Scientist: The starting design is an antibody Fv against a gamma-glutamylcyclotransferase AIG2-like domain-containing protein from Bacteroidota.

Target: MADYLFVYGTLRKNYDLKLKNKVAAHVQYVGQGKVGASLYDIGRYPGAIRDSKGTEVIGDLFLLTDPERVLKVLDKYEGLSGPEDKTAEFVRKKTNVRLRTGETKKAWIYWYNFDPSGKVKIRHKDYLNYLKNKTI

Starting design: VH: DVQLQESGPSLVKPSQTLSLTCSVTGDVFLAAFWSWIRKFPGNRLEYMGYVDFLGRTAYNPSLKSRISITRDTSKNQYYLDLNSVTTEDTATYYCANLRLQYWGQGTLVTVSA VL: DIVLTQSPATLSVTPGNSVSLSCRASQSVGQYLHWYQQKSHESPRLLIKYASRRASGIPSRFRGRGRGTRFRLSINSVETEDFGMYFCQQREYYPDTFGGGTKLEIK

Computed backbone of the complex, before any changes:
């Protein structure tokens, strides 16, 4: 059973997502896409909050050929105790992703679930571009 | 699950460089930050620094001039170098992930003449 | 750096009784306060994240409370496997810092 995953942060294309791990064989890059969201700098990683007012965040879409296996690992990495965990720092839900081709895919995304007050709002649509100018 | 293992010498002489390797295996997406932490005799823990998914580093200011954290992503290995050690650097050294939920077993490094 | 002060340094308890451990931060860390258990010759084990959320697999007898500068870890009905060191840790302000620990030992 196939499913889609949209990533906007540390799991983007060209970074460790495709490195040597047991689930990499079940993850295929589809392309770059956008979601309606506002992006925040949590300090060491970004957090996206759904935003229906035209603000967009750029990320990468992956096809999951074994979604149960991959999402189990990712949920643990993101600190969820399961897909129904609504109290974690991130929550996993589906959203519409618009690809560069104009096609729309429904994909899993990890939404930031804490109050972003006091966090830096990222004005760039692309977290990786934001990081080029970020001072550690 | 994720397995982390520290390796390197258990004895280092004062003024030398302490060099350790963290090897990461398992079934976790590892585009995250990797951290080094040490525990001194007497149970004091100190966060030393991290390397992020772009290879950028941040170091505890107390160690800034002496510490270097590097990586080889093709090997899933992360390295700690601590220069000019003294006996006060005797500690158990751990590597860990960003949220400090996965820790290596730790390796005791004794700095002694 | 944020100083985390843990008290008491040592807590002696008979199994079956309940205990409470304190951690105080030198300035507010919001809810970014975490608790670890470390037994002899083991690596630290994450117990409580974000002040009050139990990590996966942690028994319900462990409960965390607090926000800002004052935090507590409670253990209801201490079991023999619970003896060891307990550390609080903050990640709101870099560098991360740890408390000095509380040793939980059998009375």
């Amino acid at each position: 059973m196939a499913d889609y995953l949209f990533v906007y942060g540390t799991l983007r294309k060209n970074y460790d997502l495709k490195l040597k791990n047991k689930v990499a064989a079940h993850v295929q890059y589809v392309g770059q896409g956008k979601v309606g969201a506002s992006l925040y700098d949590i300090g060491r990683y970004p957090g996206a909050i759904r935003d229906s007012k035209g603000t967009e965040v750029i990320g990468d879409l992956f096809l999951l050929t074994d979604p149960e296996r991959v999402l189990k690992v990712l949920d643990k990495y993101e600190g969820l105790s399961g897909p129904e965990d609504k109290t974690a720092e991130f929550v996993r839900k589906k959203t519409n992703v618009r690809l560069r081709t104009g096609e729309t895919k429904k994909a899993w995304i990890y939404w930031y679930n804490f109050d972003p007050s006091g966090k830096v709002k990222i004005r760039h649509k692309d977290y990786l571009n934001y990081l080029k100018n970020k001072t550690i | 699950d994720v397995q982390l293992q520290e390796s390197g010498p258990s004895l280092v002489k004062p003024s030398q460089t302490l060099s350790l390797t963290c090897s990461v295996t398992g079934d976790v997406f590892l585009a995250a930050f990797w951290s080094w932490i040490r525990k001194f005799p007497g149970n004091r823990l100190e966060y030393m620094g991290y390397v992020d998914f772009l290879g950028r580093t941040a170091y505890n200011p107390s160690l800034k001039s002496r510490i270097s954290i590097t990586r080889d992503t093709s090997k899933n290995q992360y390295y700690l170098d601590l220069n000019s050690v003294t006996t006060e650097d005797t500690a158990t050294y751990y590597c860990a992930n960003l949220r400090l939920q996965y820790w290596g077993q730790g390796t005791l490094v004794t700095v002694s003449a | 750096d944020i100083v985390l002060t843990q008290s008491p340094a040592t807590l002696s308890v008979t199994p079956g009784n309940s205990v409470s451990l304190s951690c105080r931060a030198s300035q507010s860390v919001g809810q970014y306060l975490h608790w670890y258990q470390q037994k002899s010759h083991e690596s630290p084990r994450l117990l409580i994240k974000y002040a009050s959320r139990r990590a996966s697999g942690i028994p319900s007898r462990f409960r965390g409370r607090g926000r800002g500068t004052r935090f507590r870890l409670s253990i209801n009905s201490v079991e023999t496997e619970d003896f060891g060191m307990y550390f609080c840790q903050q990640r709101e302000y870099y560098p991360d810092t740890f408390g000095g620990g509380t040793k939980l030992e059998i009375k």

How does it sit?

Colleague: The structures are predictions, and every binding outcome is inferred from them, not measured. Numbering runs sequentially along each chain; antibody residues carry VH or VL, and all others are the target's.

Arg44 is surrounded by VH Phe33, VH Tyr47, VH Tyr50, VH Leu98, VL Tyr94 and VL Asp96. VH Arg99 forms salt bridges with Glu78 and Glu89, while VH Phe53 and VH Leu54 rest on Tyr15 and Leu131.

Scientist: The first candidate has VH Asp27→Trp, VH Tyr50→Thr and VL Arg53→Phe. The old residues touch, in order, Lys22, Arg44 and the loop bearing Asp85, Thr87 and Ala88. What happens?

Colleague: It scores about level with the start, which remains the working design. The tryptophan adds Val23 and Val73, but the threonine leaves Arg44 and the phenylalanine keeps only Thr87. Gains and losses may cancel.

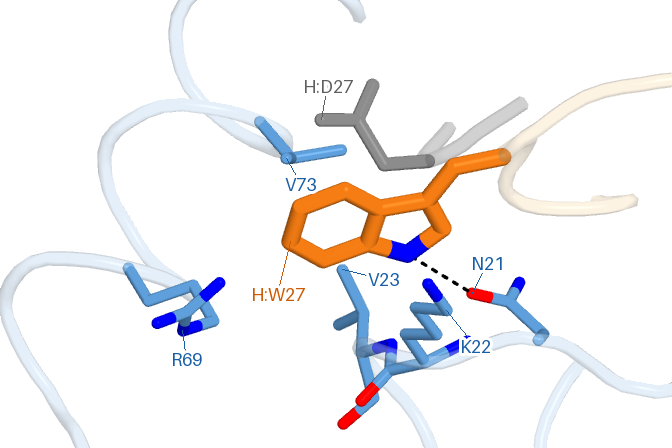
VH Asp27→Trp, old side chain gray and new orange, with the target's Lys22, Val23 and Val73 in blue. Only one of the repeated predictions is pictured each time, with dashes for its possible hydrogen bonds; the text follows the consensus of the predictions, so the two can differ.

Scientist: What about VH Phe33→Gln, VH Tyr50→Ser and VH Leu98→Asp? All three originals lie against Arg44, the leucine also against Tyr45.

Colleague: That is expected to reduce affinity. The glutamine hydrogen-bonds to Arg44, but the other two lose contact. Smaller polar groups probably enclose the arginine less well.

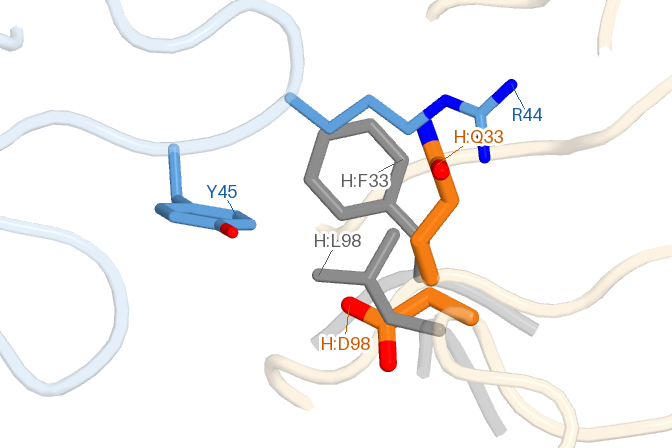
VH Phe33→Gln and VH Leu98→Asp beside Arg44 and Tyr45.

Scientist: And VH Leu100→Pro with VL Arg53→Asn? The leucine has no lasting contact; the arginine holds Asp85, Thr87 and Ala88.

Colleague: This scores above the start and becomes the working design. The proline meets Tyr77, VH Arg99 gains Phe90, and the asparagine keeps just a hydrogen bond to Thr87's backbone. Proline may steady CDR-H3, though neither mutation is tested alone.

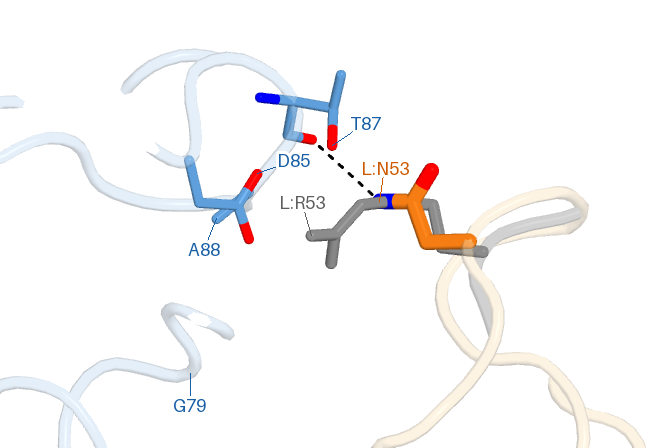
VL Arg53→Asn near Asp85, Thr87 and Ala88.

Scientist: Next come VH Phe29→Asn, VH Pro100→Gln and VL Tyr50→His. The phenylalanine now nestles among Leu11, Asn21, Val23, Val73 and Leu74; the proline touches Tyr77, and the tyrosine Glu89 and Phe114.

Colleague: Predicted affinity is about unchanged, so the working design stays. The asparagine leaves the hydrophobic patch and the histidine lacks the tyrosine's hydrogen bond to Glu89. The glutamine bonds to Tyr77's backbone, perhaps compensating.

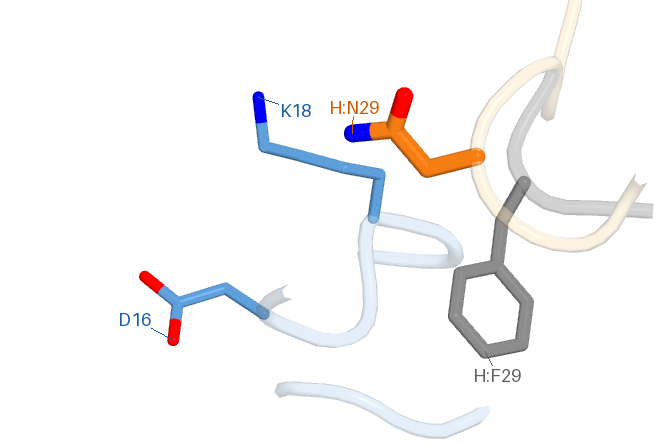
VH Phe29→Asn near Asp16 and Lys18, with the old binder laid onto the new pose.

Scientist: How about VH Arg56→Asn and VL Tyr50→Ile? The arginine lies on Leu131 and Ile136, the tyrosine on Glu89 and Phe114.

Colleague: It scores far below the working design. The pose shifts, the asparagine bonds to Leu131's backbone, and the isoleucine keeps both neighbours without hydrogen bonding. Histidine also lacks that bond, so its loss alone seems an insufficient explanation.

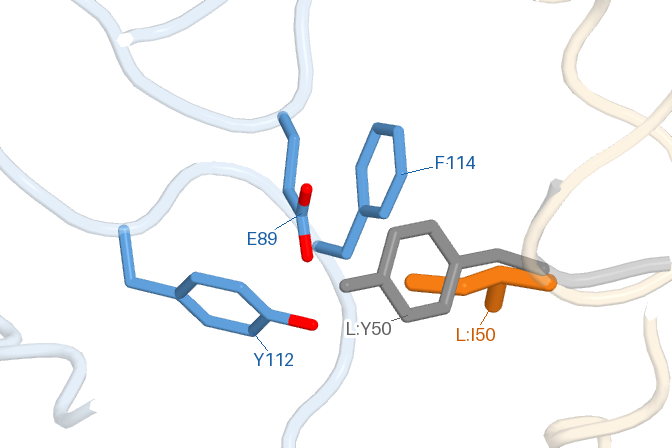
VL Tyr50→Ile near Glu89 and Phe114, with the old binder laid onto the new pose.

Scientist: Consider VH Leu30→Asp, VH Pro100→Asp and VL Tyr32→Phe. The first two originals touch Tyr77; the tyrosine contacts Ile42 and Phe114 and hydrogen-bonds to Glu89 and Tyr112.

Colleague: These are expected to reduce affinity sharply, and no reliable pose emerges. Two carboxylates may suit Tyr77's ring poorly, and phenylalanine lacks the hydrogen-bonding hydroxyl.

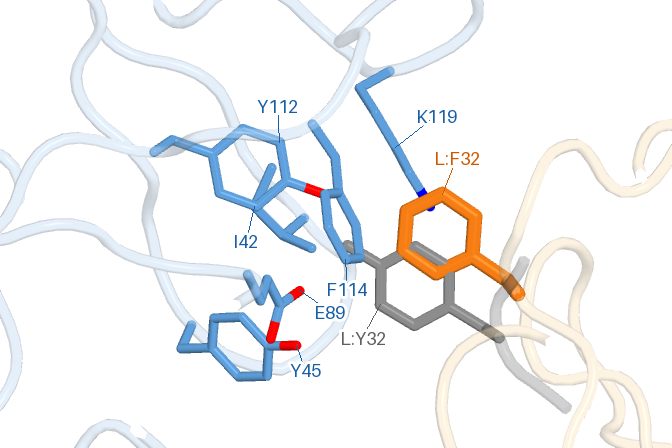
VL Tyr32→Phe with Ile42, Glu89, Tyr112 and Phe114.

Scientist: What of VH Phe53→Ile, VH Arg99→Gly and VH Pro100→Phe? Here the phenylalanine touches Thr10, the arginine Tyr45, Glu78, Glu89 and Phe90, and the proline Tyr77.

Colleague: The candidate scores far below the working design and cannot be placed with confidence. Removing two salt bridges and loosening CDR-H3 could both contribute.

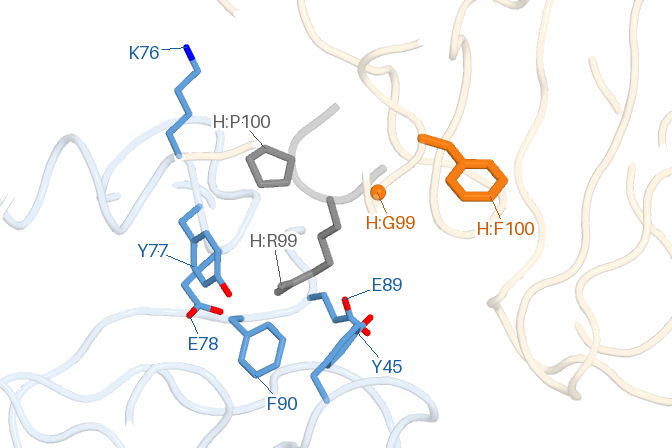
VH Arg99→Gly and VH Pro100→Phe with Tyr45, Tyr77, Glu78 and Glu89.

Scientist: And VH Tyr50→Trp with VL Tyr32→Ile? One tyrosine flanks Arg44; the other reaches Ile42, Glu89, Tyr112 and Phe114.

Colleague: The pair is expected to reduce affinity greatly. The tryptophan still covers Arg44, but the isoleucine retains only Phe114. Losing the ring's reach and hydrogen bonds there is a plausible cause.

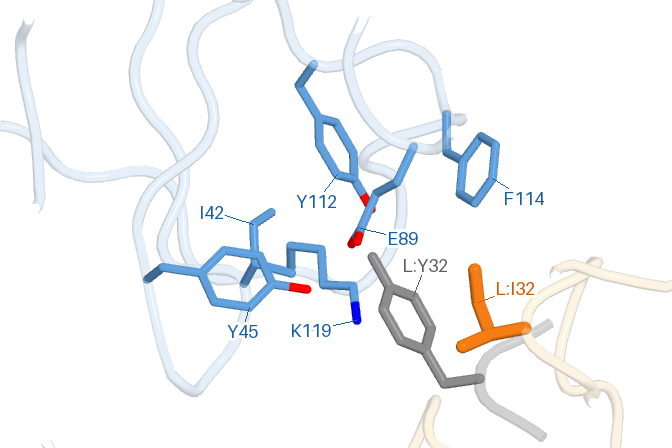
VL Tyr32→Ile with Ile42, Glu89, Tyr112 and Phe114.

Scientist: Take VH Phe29→Gln, VH Arg56→Ile and VL Tyr50→Arg. The originals contact, respectively, the patch around Val73, Leu131 with Ile136, and Glu89 with Phe114.

Colleague: That scores far below the working design. With no trustworthy pose the cause is unclear, though disturbing three patches together may be too much.

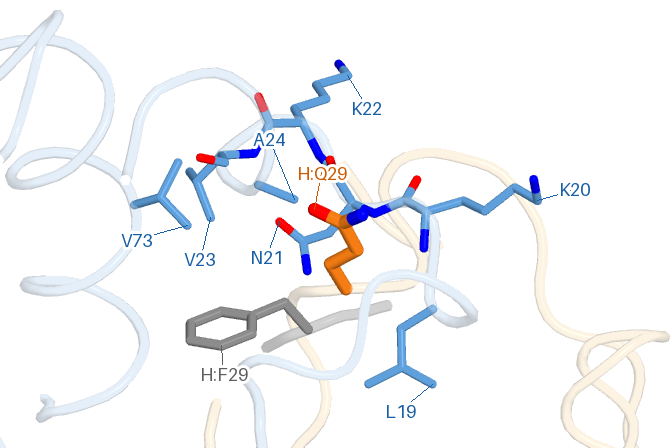
VH Phe29→Gln near Asn21, Val23 and Val73, with the variant laid onto the earlier design's pose.

Scientist: What about VH Val28→Ala, VH Phe53→Ser and VL Asp96→Ser? The valine grazes Leu19, the phenylalanine touches Thr10, and the aspartate pairs with Arg44.

Colleague: They are expected to reduce affinity by a wide margin. VH Ser53 only brushes Tyr15 and Asp16, and the others hold nothing steadily. The lost aromatic packing and salt bridge probably matter.

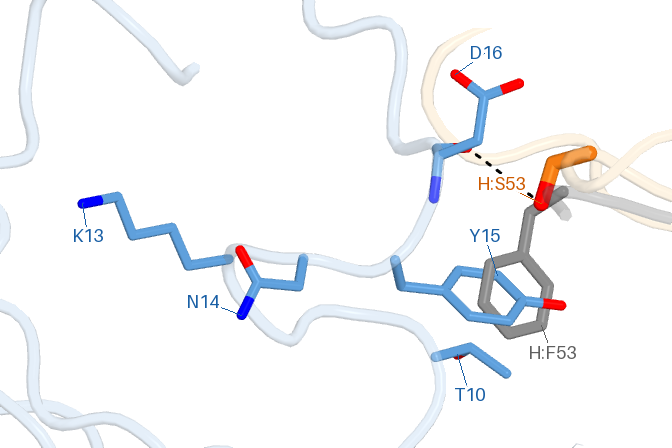
VH Phe53→Ser near Thr10, Tyr15 and Asp16.

Scientist: Then VH Phe33→Ile, VH Leu98→Ala and VH Pro100→Leu? The phenylalanine touches Arg44, the leucine currently has no stable partner, and the proline touches Tyr77.

Colleague: This scores far below the working design. The isoleucine and the alanine's backbone both engage Arg44, but VH Leu100 misses Tyr77, and VL Tyr32 loses Ile42 and Glu89. Altering CDR-H3 may unsettle its neighbours.

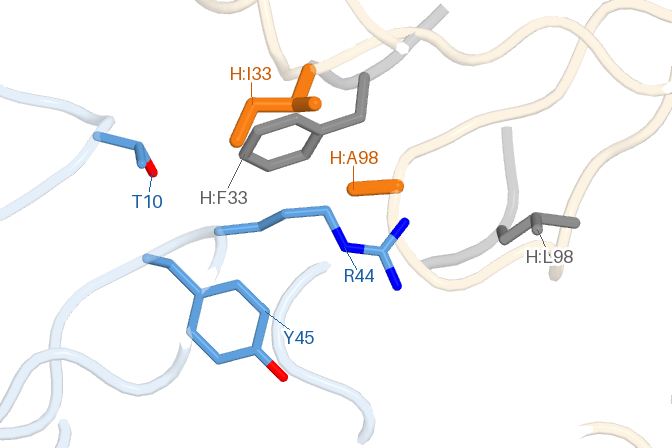
VH Phe33→Ile and VH Leu98→Ala beside Thr10, Arg44 and Tyr45.

Scientist: How do VH Leu30→Glu, VH Pro100→Leu and VL Gln31→Asn fare? Both VH originals lean on Tyr77, the glutamine on Phe114.

Colleague: They are expected to reduce affinity. The asparagine keeps Phe114, but the glutamate only skims Lys20 and the new leucine finds no steady partner. Uncovering Tyr77 is the likely cost.

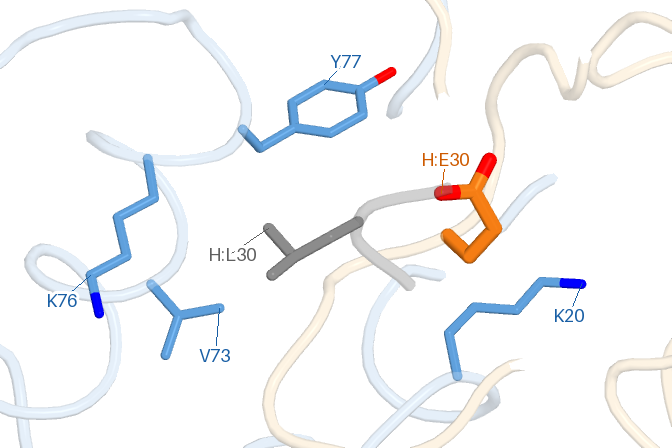
VH Leu30→Glu near Lys20 and Tyr77.

Scientist: And VL Tyr50→Trp with VL Asp96→Phe? The tyrosine contacts Glu89 and Phe114, the aspartate Arg44.

Colleague: It scores below the working design. The tryptophan adds Gly79 and Ala88 but drops the Glu89 hydrogen bond, and the phenylalanine leaves Arg44. Extra packing apparently cannot repay the polar losses.

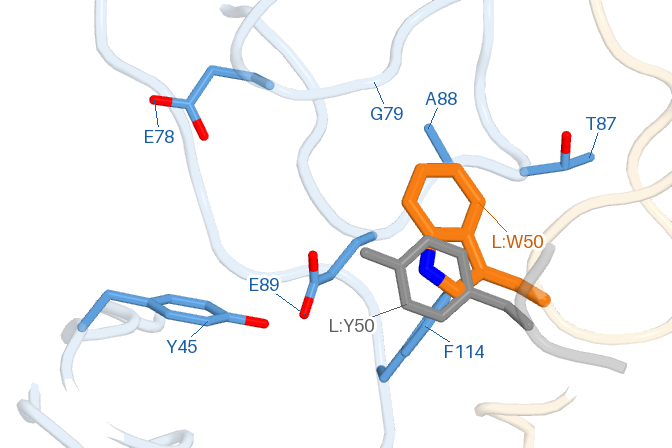
VL Tyr50→Trp among Gly79, Ala88, Glu89 and Phe114.

Scientist: Next are VH Val28→Ile, VL Tyr32→Trp and VL Tyr94→Asp. The valine grazes Leu19 and VL Tyr94 grazes Arg44, while VL Tyr32 holds Ile42, Glu89, Tyr112 and Phe114.

Colleague: The combination is expected to reduce affinity. The isoleucine engages Leu19 and Asn21, and the aspartate pairs with Arg44. The tryptophan touches Ile42, Glu89 and Lys119 but loses both hydrogen bonds, which may outweigh those gains.

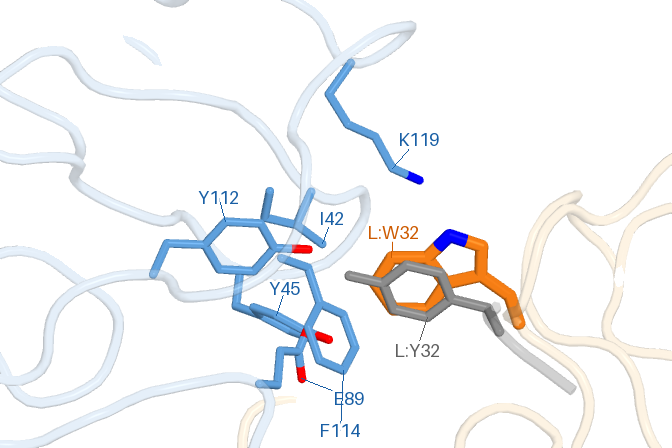
VL Tyr32→Trp with Ile42, Glu89, Tyr112 and Lys119.

Scientist: What of VH Phe53→Tyr and VL Tyr32→Val? The phenylalanine rests on Thr10, and the tyrosine has those same four partners.

Colleague: It scores far below the working design, without a dependable pose. Valine is probably too short to replace the tyrosine, and the added VH hydroxyl may fit poorly.

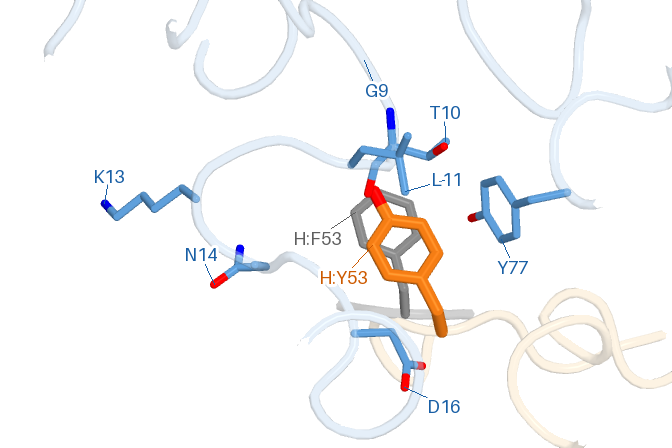
VH Phe53→Tyr near Thr10, Leu11 and Asp16.

Scientist: Consider VH Phe33→Ile, VL Arg91→Gln and VL Tyr94→Leu. The phenylalanine lies against Arg44, the arginine has no lasting contact, and the tyrosine brushes Arg44.

Colleague: This is expected to enhance affinity and becomes the working design. The isoleucine and leucine press against Arg44, which the glutamine lightly touches. Aliphatic packing and one fewer positive charge nearby may suit it, though the contributions cannot be separated.

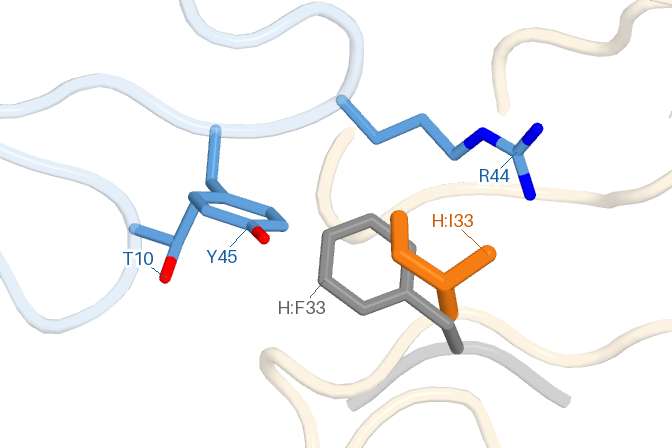
VH Phe33→Ile beside Thr10, Arg44 and Tyr45.

Scientist: And VH Val28→Ser, VH Ala31→Gly and VL Asn53→Arg? The valine now grazes Lys20, the alanine touches Thr10, and the asparagine bonds to Thr87's backbone.

Colleague: It scores above the working design and replaces it. The serine brushes Asp16, and the glycine's backbone hydrogen-bonds to Asp16 and Tyr77. The restored arginine pairs with Asp85 and contacts Gly79, Thr87 and Ala88. A closer CDR-H1 and the recovered salt bridge may both help.

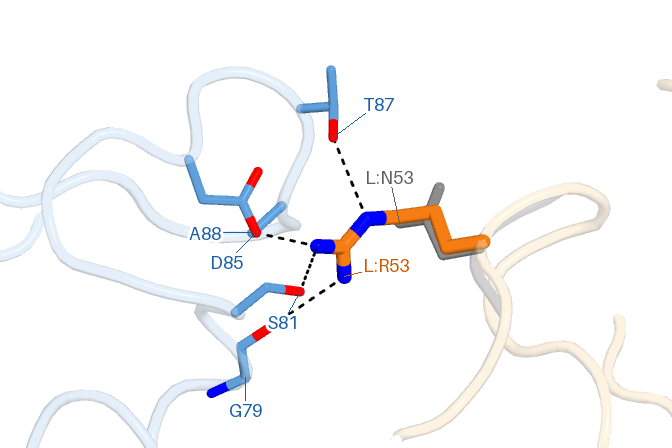
VL Asn53→Arg with Gly79, Asp85, Thr87 and Ala88.

Scientist: Which design is best overall?

Colleague: That one, which scores far above the start and has a confidently predicted interface. It carries VH Val28→Ser, VH Ala31→Gly, VH Phe33→Ile, VH Leu100→Pro, VL Arg91→Gln and VL Tyr94→Leu, with VL Arg53 back in place.

Final design: VH: DVQLQESGPSLVKPSQTLSLTCSVTGDSFLGAIWSWIRKFPGNRLEYMGYVDFLGRTAYNPSLKSRISITRDTSKNQYYLDLNSVTTEDTATYYCANLRPQYWGQGTLVTVSA VL: DIVLTQSPATLSVTPGNSVSLSCRASQSVGQYLHWYQQKSHESPRLLIKYASRRASGIPSRFRGRGRGTRFRLSINSVETEDFGMYFCQQQEYLPDTFGGGTKLEIK

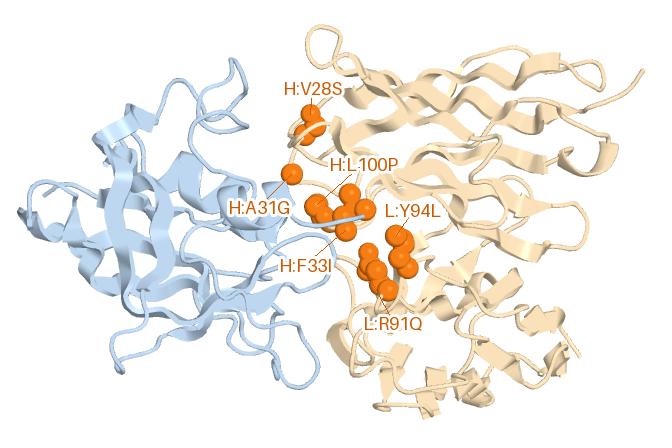
The final complex, target pale blue and binder pale orange, with side chains that differ from the start as orange spheres.

Scientist: So what does this target want from a binder?

Colleague: The predictions favor enclosing Arg44 with hydrophobic and aromatic side chains, VH Ile33, VH Tyr47 and VH Tyr50, while VL Asp96 balances its charge. They favor arginines facing the acids: VH Arg99 for Glu78 and Glu89 and, less decisively, VL Arg53 for Asp85. VL Tyr32 and VL Tyr50 supply rings for Phe114 and hydrogen bonds for Glu89. VH Phe29 and VH Phe53 cover hydrophobic patches, while compact VH Pro100 and VH Gly31 fit against Tyr77.

Because the mutations come in groups, single-position advice is tentative. Still, every candidate replacing VL Tyr32, VL Asp96 or VH Phe53 scores below its working design. The predictions also argue against acidic replacements for residues covering Tyr77, and against trading the packing around Arg44 for small polar side chains.